A patch of oily side chains spread over helices and strands poses a double problem: a binder must fit it closely enough to displace water, yet leave no buried polar group without a partner. Here the patch belongs to an ABM domain-containing protein from Pseudomonas, and the binder is an antibody Fv. All structures are modelled, so every effect on binding is a prediction rather than a measurement.

Target sequence: MLVSAINTVEIHANQGRSNEVGTRLPRMLDVLNSTTPCVAYTFTASKHDNASWIVSGYWQSETQMQAHFSHPELTGFMELLWSGAISHIQFNSFVVDANEVT

Starting antibody: VH: QVQLVQSGAEVKKPGASVKVSCKAFGYTFTNYFMHWVRQAPGQGLEWVGWILPSINWKNYAQKFQGRVTMTRDTSISTAYMELSRLRSDDTAVYYCARFTISNNAPSDGAYWGQGTMVTVSS VL: DIQMTQSPSSVSASVGDRVTIACRASQSVGKFLNWYQQRPGKAPQLLIYAASNLQSGVPSRFSGSGSGTDFTLTINSLQPEDFATYYCQQGKGPPTTFGGGTKLEIK

The two are predicted to dock like this:
Amino acid sequence: MLVSAINTVEIHANQGRSNEVGTRLPRMLDVLNSTTPCVAYTFTASKHDNASWIVSGYWQSETQMQAHFSHPELTGFMELLWSGAISHIQFNSFVVDANEVT
Amino acid sequence: QVQLVQSGAEVKKPGASVKVSCKAFGYTFTNYFMHWVRQAPGQGLEWVGWILPSINWKNYAQKFQGRVTMTRDTSISTAYMELSRLRSDDTAVYYCARFTISNNAPSDGAYWGQGTMVTVSS
Amino acid sequence: DIQMTQSPSSVSASVGDRVTIACRASQSVGKFLNWYQQRPGKAPQLLIYAASNLQSGVPSRFSGSGSGTDFTLTINSLQPEDFATYYCQQGKGPPTTFGGGTKLEIK
Repeated sequence: MLVSAINTVEIHANQGRSNEVGTRLPRMLDVLNSTTPCVAYTFTASKHDNASWIVSGYWQSETQMQAHFSHPELTGFMELLWSGAISHIQFNSFVVDANEVT
Repeated sequence: QVQLVQSGAEVKKPGASVKVSCKAFGYTFTNYFMHWVRQAPGQGLEWVGWILPSINWKNYAQKFQGRVTMTRDTSISTAYMELSRLRSDDTAVYYCARFTISNNAPSDGAYWGQGTMVTVSS
Repeated sequence: DIQMTQSPSSVSASVGDRVTIACRASQSVGKFLNWYQQRPGKAPQLLIYAASNLQSGVPSRFSGSGSGTDFTLTINSLQPEDFATYYCQQGKGPPTTFGGGTKLEIK
């Protein structure tokens, strides 16, 4: 596995909207996995409050990760915000140390 | 407390480029979209595009696609908008803005820079 | 792109009057509609967010209503400081777009 970059999306659902978010995320990730050159796009739900998720994209290069930010499926995260389904969203990216790839 | 401070006025000739800066104070620069909006003299507000500094995510209005480049330097909390191949109808005040984002904290308000006048004349 | 149509383009009114400004979207924006006030020579300032919520520090004579495609800003008991241009803005999606503005002139 040659992962050189990771992007994350931290999401907090509004009260009463966590099932909607939890249903929509897998569909969005299926599209991203099938239409981008990512190694994987995954999510982890918080067990503490069942209203928080961390979405993670794994990439073989920073260039591929950066290029995918123009992908139209990413507007799905903005639609969640605009609909009021989520109360917080935070986007981050990271470059992975080459020594962690062996 | 939140403040956006823009670079000074520019006078350019047609065909040149201009790069406007916007330095952010009083909030975590990387966590919010930075928008650019322009206003020609006596005209309304026109959205140019956005950048999300944390991941360098950009979206430009169709009319500016191919002529505008939005960048940022996270180490100094500064966003940039560069507009190339200038023409006289690009004469406007250019604002950076952090709008009320889609979280449940709309009381964060909408914050605008003071504006940067860009004049394009021969 | 979502087009925002604002009317009237200008209005003259007296202190104490009630003024209503309309904004129509070409497709539904839900409640994601903001109103801004711009005084001459200044950057715009947020008045109303999410169609009807008053921004902190904005006088209660301002109110907003509507959802979907049709929205209204109302100013009750007009004051001299309300001389400005007013813009609606849809916040649903890129590009975020503005109405053409309404210039309010106080007699």

Numbering is sequential along each chain. Antibody residues are marked heavy or light, and all others are the target's. Each variant is compared with the parent sequence, the best design so far, and replaces it only by ranking higher.

## Variant 1

Light F32 rests against target S83, while light P94 contacts W82 and light G93 grazes it. What follows from light F32→M, G93→M and P94→Y?

The variant ranks far lower, with no reliable pose. Two larger side chains may crowd light CDR3, but the three effects cannot be separated.

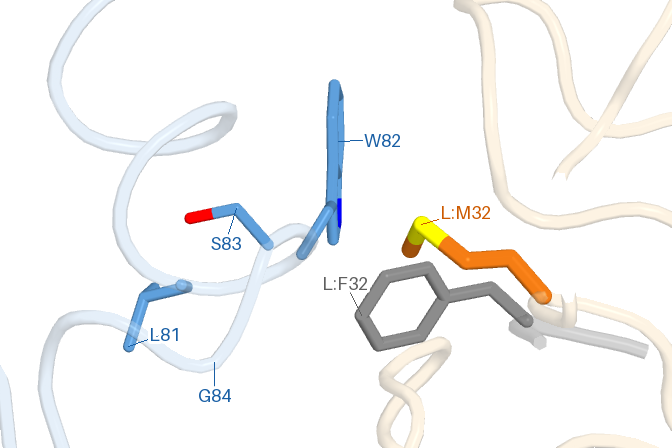
Light F32→M overlaid on the parent pose near W82 and S83, with the old side chain gray, the new one orange and target residues blue. Dashes in these pictures mark polar contacts in a single prediction; the discussion ignores those that don't recur across predictions.

## Variant 2

Heavy W57 touches F69, L74, M78 and F91 and hydrogen-bonds to the F69 backbone; heavy S102 has no steady partner. How do heavy W57→I and S102→N fare?

The modelled interface deteriorates sharply, leaving the antibody's placement uncertain. Short, branched isoleucine may not reach the surface that tryptophan covers.

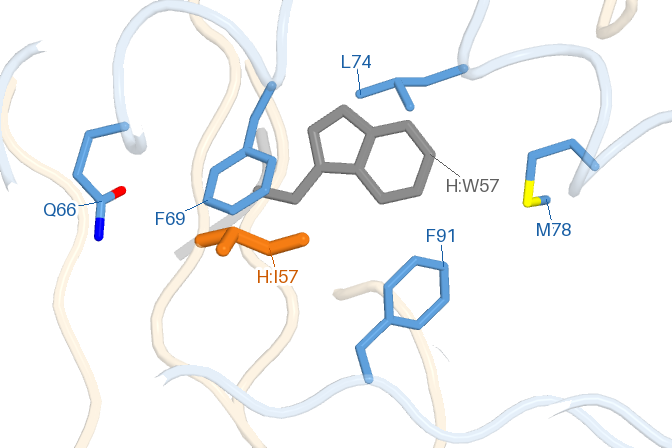
Heavy W57→I beside target F69, L74, M78 and F91.

## Variant 3

Heavy N56 brushes Q66, heavy S102 makes no lasting contact, and light F32 meets S83. What do heavy N56→D, heavy S102→T and light F32→V do?

This variant is expected to be a weaker binder. Without a dependable pose, the added charge and lost ring are only possible causes.

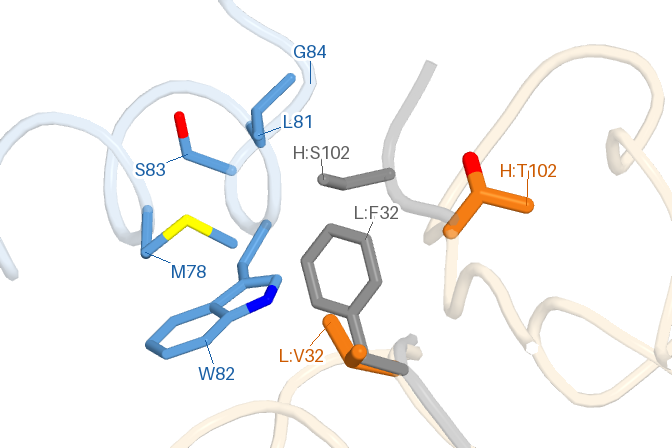
Light F32→V and heavy S102→T overlaid on the parent pose near target L81, W82 and S83.

## Variant 4

Heavy I55 lies against F69, F91 and N92, whereas heavy S102 lacks a regular partner. Do heavy I55→V and S102→N matter?

The ranking is essentially unchanged, and the parent sequence stays. Heavy V55 keeps those neighbours, adds S93 and hydrogen-bonds through its backbone to Q66. Heavy N102 grazes L81, while heavy W57 loses M78, so gains and losses may cancel. Tolerance of heavy N102 here points to heavy W57→I as the problem in variant 2.

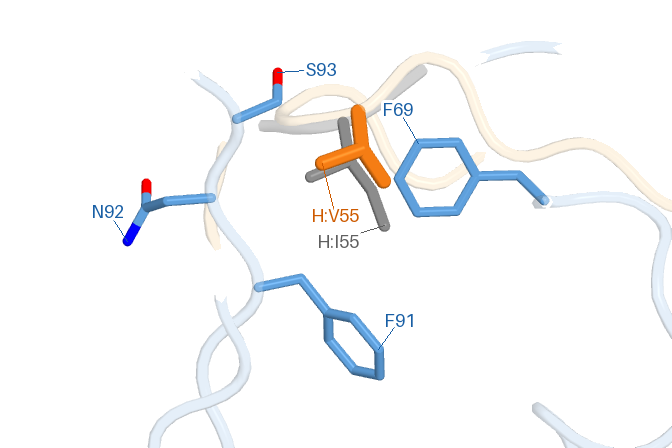
Heavy I55→V beside target F69, F91, N92 and S93.

## Variant 5

Heavy W57 spans F69, L74, M78 and F91, and heavy N104 hydrogen-bonds to N14. Heavy N56 skims Q66, as light K92 does W82. What comes of heavy N56→G, W57→Y and N104→W with light K92→E?

The set is predicted to destabilize the complex greatly. No trustworthy pose emerges, so contacts cannot identify the cause.

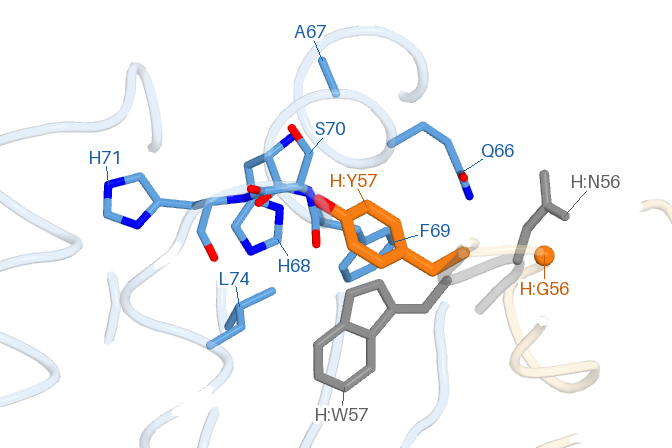
Heavy W57→Y and N56→G overlaid on the parent pose near target Q66, F69 and L74.

## Variant 6

Heavy W57 bonds to the F69 backbone amid hydrophobic neighbours, and light F32 adjoins S83. Where do heavy W57→P and light F32→M rank?

They rank much lower and yield no convincing pose. Proline cannot donate that hydrogen bond and restricts the backbone, which may distort heavy CDR2; the light substitution could also contribute.

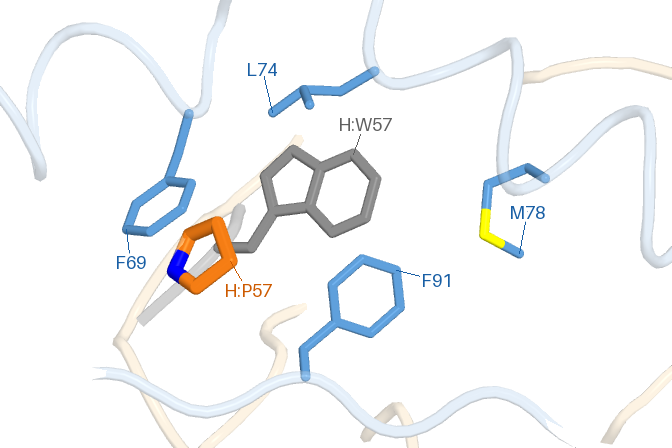
Heavy W57→P overlaid on the parent pose near target F69, L74 and M78.

## Variant 7

Heavy I55 contacts F69, F91 and N92, heavy I101 has no steady contact, and light K92 just reaches W82. What is the effect of heavy I55→W, heavy I101→L and light K92→R?

The modelled interface improves, and all three enter the parent sequence. Heavy W55 keeps the old contacts, adds V9 and L74, and hydrogen-bonds to the N92 backbone. The backbone of heavy S54 gains a bond to S93. The other two substitutions add no contacts, so the likeliest contributor is the broad indole ring bridging strand and helix.

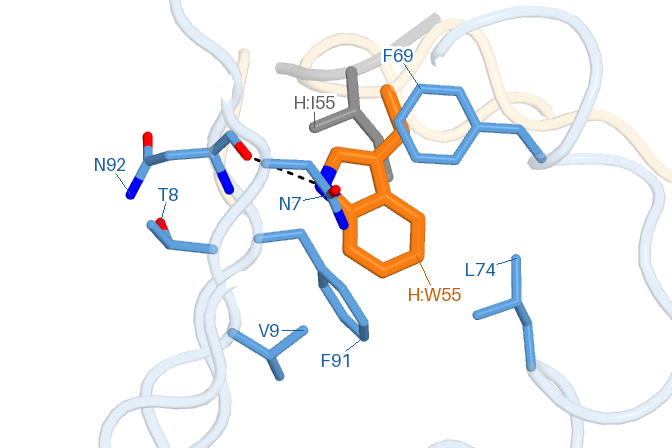
Heavy I55→W among target V9, F69, L74, F91 and N92.

## Variant 8

Heavy W57 now covers L74, M78 and F91 while bonding to the F69 backbone. Light P94 meets W82, light F32 only skims it, and light T96 has no consistent partner. How does the complex respond to heavy W57→M with light F32→Y, P94→M and T96→N?

The combination is predicted to stabilize it and is carried forward. In a shifted pose, heavy M57 touches F69 and L74, while light Y32 hydrogen-bonds to R24 and lies against E79, W82 and S83. Light M94 reaches T75, and light N96 grazes W82.

Heavy F99 and light N34 also pick up W82, and heavy F33 gains L81, although heavy S54 loses its S93 bond. Wider coverage of the helical surface may explain the gain, which belongs to the four substitutions together.

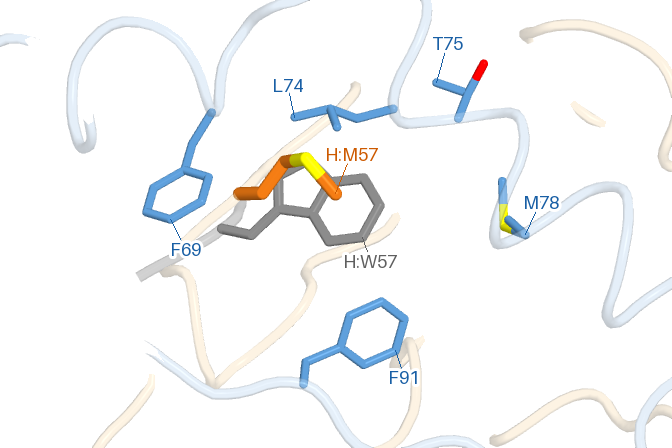
Heavy W57→M beside target F69, L74 and M78.

## Variant 9

Heavy L101 brushes L81; light Y32 bonds to R24 and contacts E79, W82 and S83. What happens with heavy L101→N and light Y32→K?

A much weaker binder is expected, with no settled pose. Lysine lacks a flat packing face and may be repelled by R24, though losing the leucine could matter too.

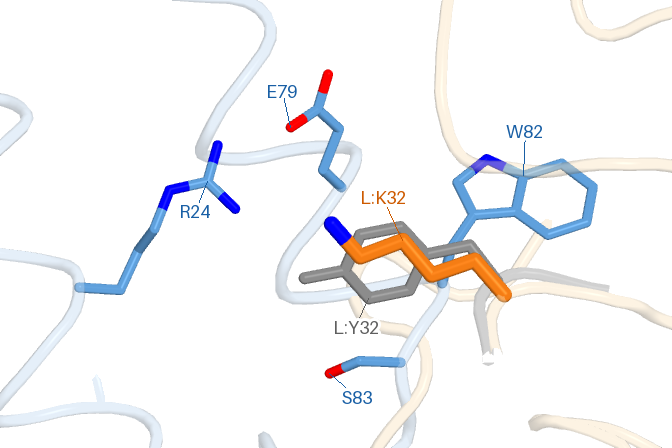
Light Y32→K overlaid on the parent pose near target R24, E79 and W82.

## Variant 10

Heavy F33 touches M78, L81 and F91, heavy L52 meets F91, and heavy S102 skims L81, I86 and S87. How do heavy F33→L, L52→I and S102→E compare?

They rank about level with the parent sequence and are not kept. Heavy L33 retains only M78, heavy I52 holds F91, and heavy E102 contacts and hydrogen-bonds to H88. Heavy N31 gains bonds to Q90 and the F91 backbone, and heavy Y32 meets Q90, but heavy S54 stops packing against F91. New polar contacts appear to offset lost hydrophobic ones.

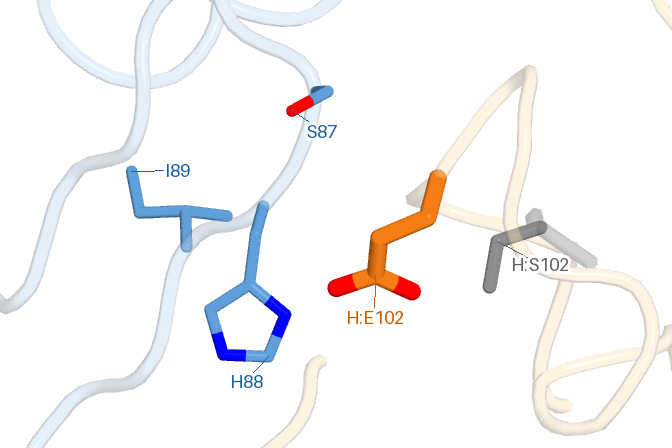
Heavy S102→E near target H88, with the parent antibody overlaid on the new pose.

## Variant 11

Heavy W55 contacts N7, V9, F69, L74 and F91 and bonds to the N92 backbone. Heavy N31 meets Q90, heavy L52 meets F91, and heavy S102 brushes L81, I86 and S87. What results from heavy N31→M, L52→Y, W55→V and S102→H?

The modelled interface deteriorates severely, and its geometry is unresolved. Valine, tolerated in place of isoleucine earlier, probably forfeits tryptophan's extra reach, while tyrosine may crowd F91.

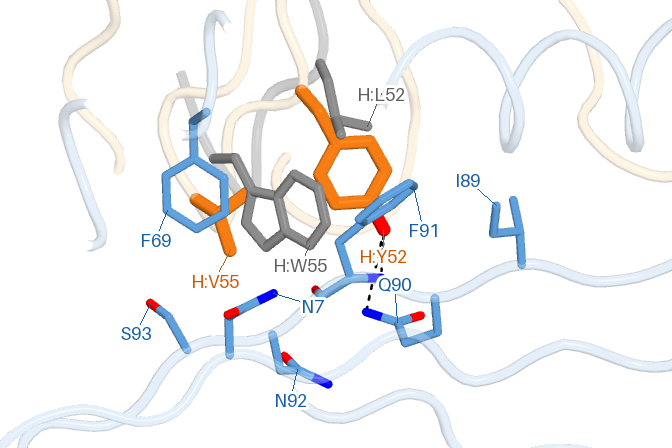
Heavy W55→V and L52→Y near target F69, F91 and N92.

## Variant 12

Light Y32 bonds to R24 and rests on E79, W82 and S83, while light N96 scarcely reaches W82. What do light Y32→W and N96→F bring?

This variant is expected to be a stronger binder and becomes the parent sequence. The pose shifts: light W32 contacts S83 and G84 and hydrogen-bonds to the S83 backbone. Light F96, heavy F33 and heavy W50 close around W82 as heavy F99 and light N34 leave it, and heavy M57 trades F69 for M78. An aromatic enclosure plausibly suits the large W82 ring, though neither substitution is tested alone.

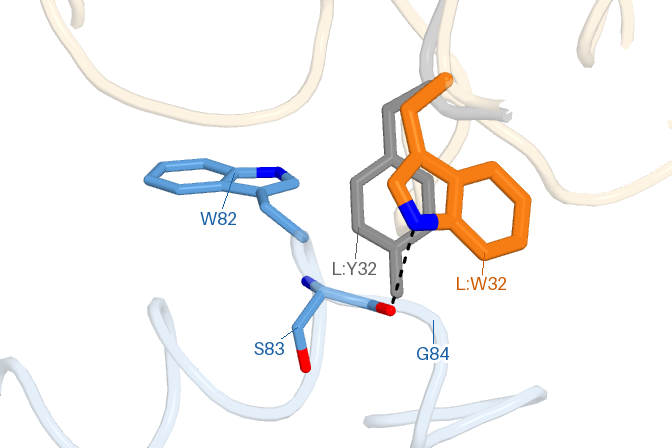
Light Y32→W near target W82, S83 and G84, with the parent antibody overlaid on the new pose.

## Variant 13

Heavy M57 sits against L74 and M78, and light M94 now against W82. Where do heavy M57→W and light M94→L land?

The pair ranks lower. Heavy W57 adds F91, light L94 keeps W82, and heavy N103 bonds to the L81 backbone. However, heavy F33 loses W82, and light W32 moves its hydrogen bond from the S83 backbone to that of W82. The extra bulk may disturb the fit elsewhere.

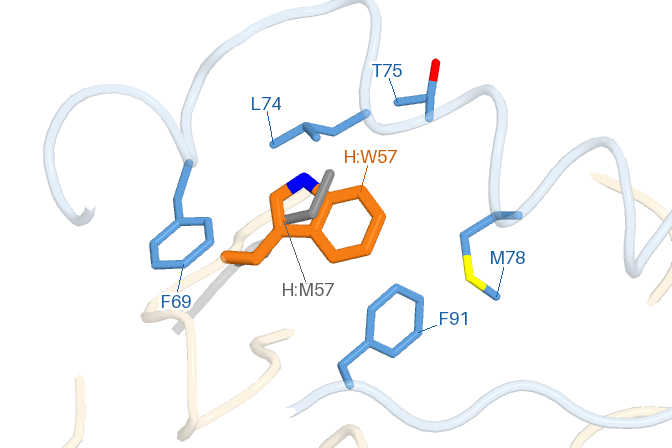
Heavy M57→W beside target L74, M78 and F91.

## Variant 14

Heavy M57 touches L74 and M78; heavy T30 and heavy P106 have no stable contacts. What about heavy T30→L, M57→W and P106→R?

These are predicted to destabilize the complex. Only heavy W57 engages the target, adding F91 and a bond to the F69 backbone. Heavy W50 loses M78, heavy F33 loses W82, and light W32 again switches its bond from S83 to W82, suggesting a similar disturbance.

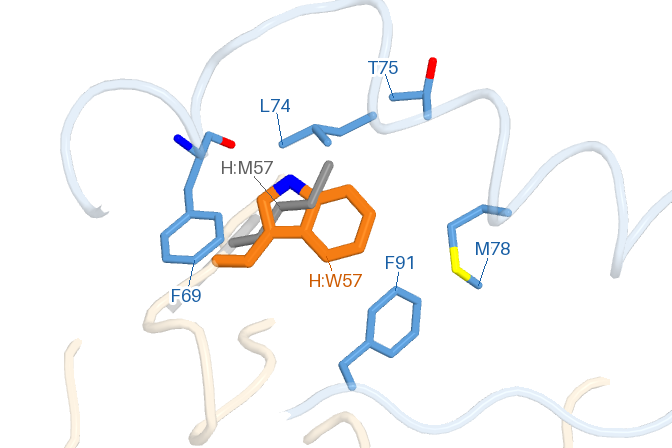
Heavy M57→W near target F69, M78 and F91.

## Variant 15

Heavy W55 bridges N7, V9, F69, L74 and F91 and bonds to N92. Heavy N31 touches Q90, heavy S102 touches L81, and light F96 meets W82. How do heavy N31→H, W55→N and S102→Y perform with light F96→S?

They rank far lower, and no reliable pose forms. Exchanging two aromatic rings for small polar groups probably uncovers hydrophobic surface in both parts of the site.

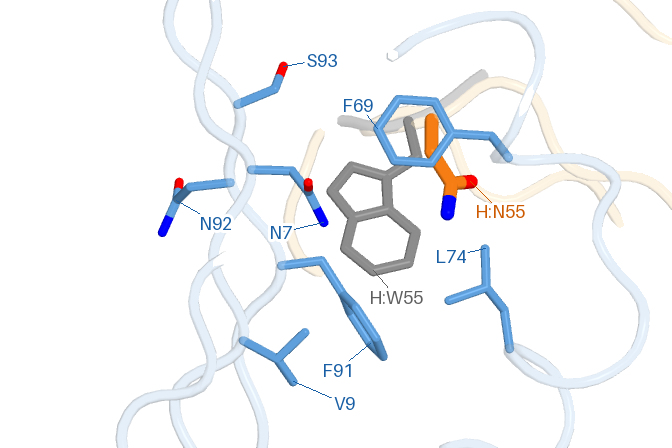
Heavy W55→N overlaid on the parent pose near target V9, F69 and F91.

## Variant 16

Heavy S54 touches F91 and bonds to its backbone. Heavy N31 adjoins Q90, heavy S102 adjoins L81, and light G91 grazes W82. What follows from heavy N31→D, S54→G and S102→D with light G91→L?

Far weaker binding is predicted, with the placement in doubt. Losing the heavy S54 hydroxyl or crowding W82 could be responsible. Charge alone is a doubtful explanation, since heavy E102 is tolerated in variant 10.

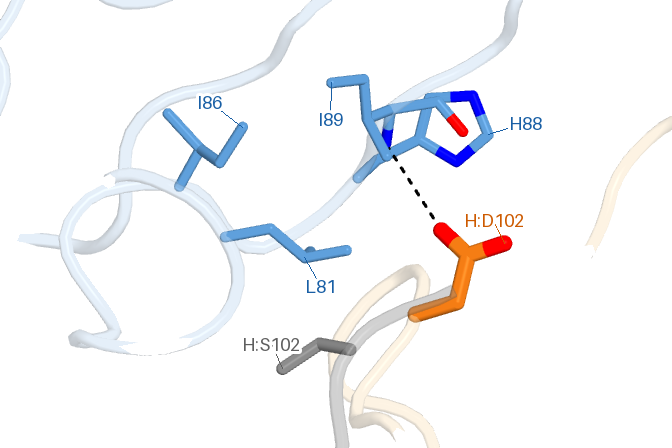
Heavy S102→D near target L81, I86 and H88.

## Variant 17

Heavy F33 nestles among M78, L81, W82 and F91, heavy S102 contacts L81, and heavy N103 skims W82. How do heavy F33→H, S102→V and N103→T fare?

The modelled interface deteriorates greatly, leaving no dependable contacts to inspect. Polar histidine may be costly to bury here, although the two heavy CDR3 substitutions could share the blame.

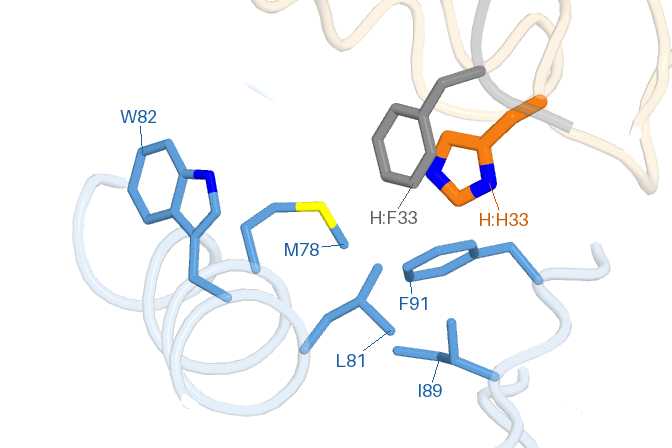
Heavy F33→H among target M78, L81, W82 and F91.

## Variant 18

Heavy M57 lies on L74 and M78, and light G30 has no persistent partner. What do heavy M57→W and light G30→T do?

The variant is expected to be a weaker binder. Heavy W57 adds T75, F91 and the F69 backbone bond, while light T30 stays unengaged. Yet heavy F33 loses W82, heavy W50 loses M78, and light W32 loses its S83 bond. Similar results with three different sets of companions suggest that this tryptophan suits the earlier pose better than the shifted one.

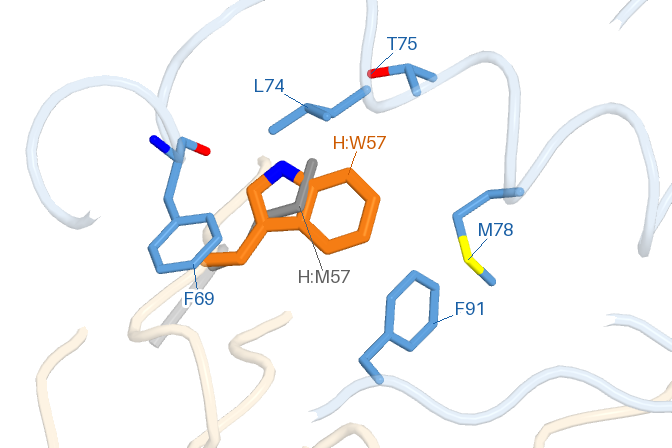
Heavy M57→W beside target F69, L74, T75 and M78.

## What the target asks of a binder

Variant 12 is the best overall, combining the substitutions of variants 7, 8 and 12. It ranks far higher than the start, and its interface is predicted with confidence.

Final antibody: VH: QVQLVQSGAEVKKPGASVKVSCKAFGYTFTNYFMHWVRQAPGQGLEWVGWILPSWNMKNYAQKFQGRVTMTRDTSISTAYMELSRLRSDDTAVYYCARFTLSNNAPSDGAYWGQGTMVTVSS VL: DIQMTQSPSSVSASVGDRVTIACRASQSVGKWLNWYQQRPGKAPQLLIYAASNLQSGVPSRFSGSGSGTDFTLTINSLQPEDFATYYCQQGRGMPFTFGGGTKLEIK

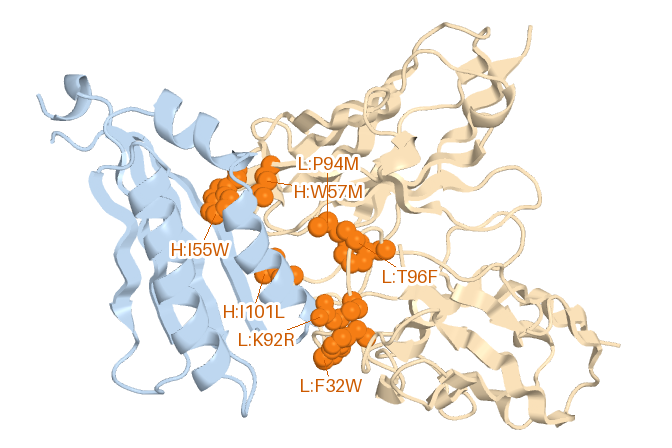
The final complex, with the target pale blue, the antibody pale orange and side chains that differ from the start as orange spheres.

The predictions favor broad hydrophobic coverage secured by hydrogen bonds to the target's backbone. On the strand side, they favor a large aromatic at heavy 55, where tryptophan spans N7, V9, F69, L74 and F91 and bonds to N92. Beside it, the small hydroxyl side chain of heavy S54 and an aliphatic residue at heavy 52 engage F91.

On the helical side, they favor rings at heavy 33, heavy 50 and light 96 around W82, joined by light M94, with light W32 bonding to S83. In that arrangement, flexible methionine at heavy 57 appears preferable to tryptophan, even though tryptophan touches more of the target.

Combinations that put small polar or charged residues in place of these rings, or proline or isoleucine at heavy 57, are disfavored. Because substitutions come in groups, each single-position preference remains an inference.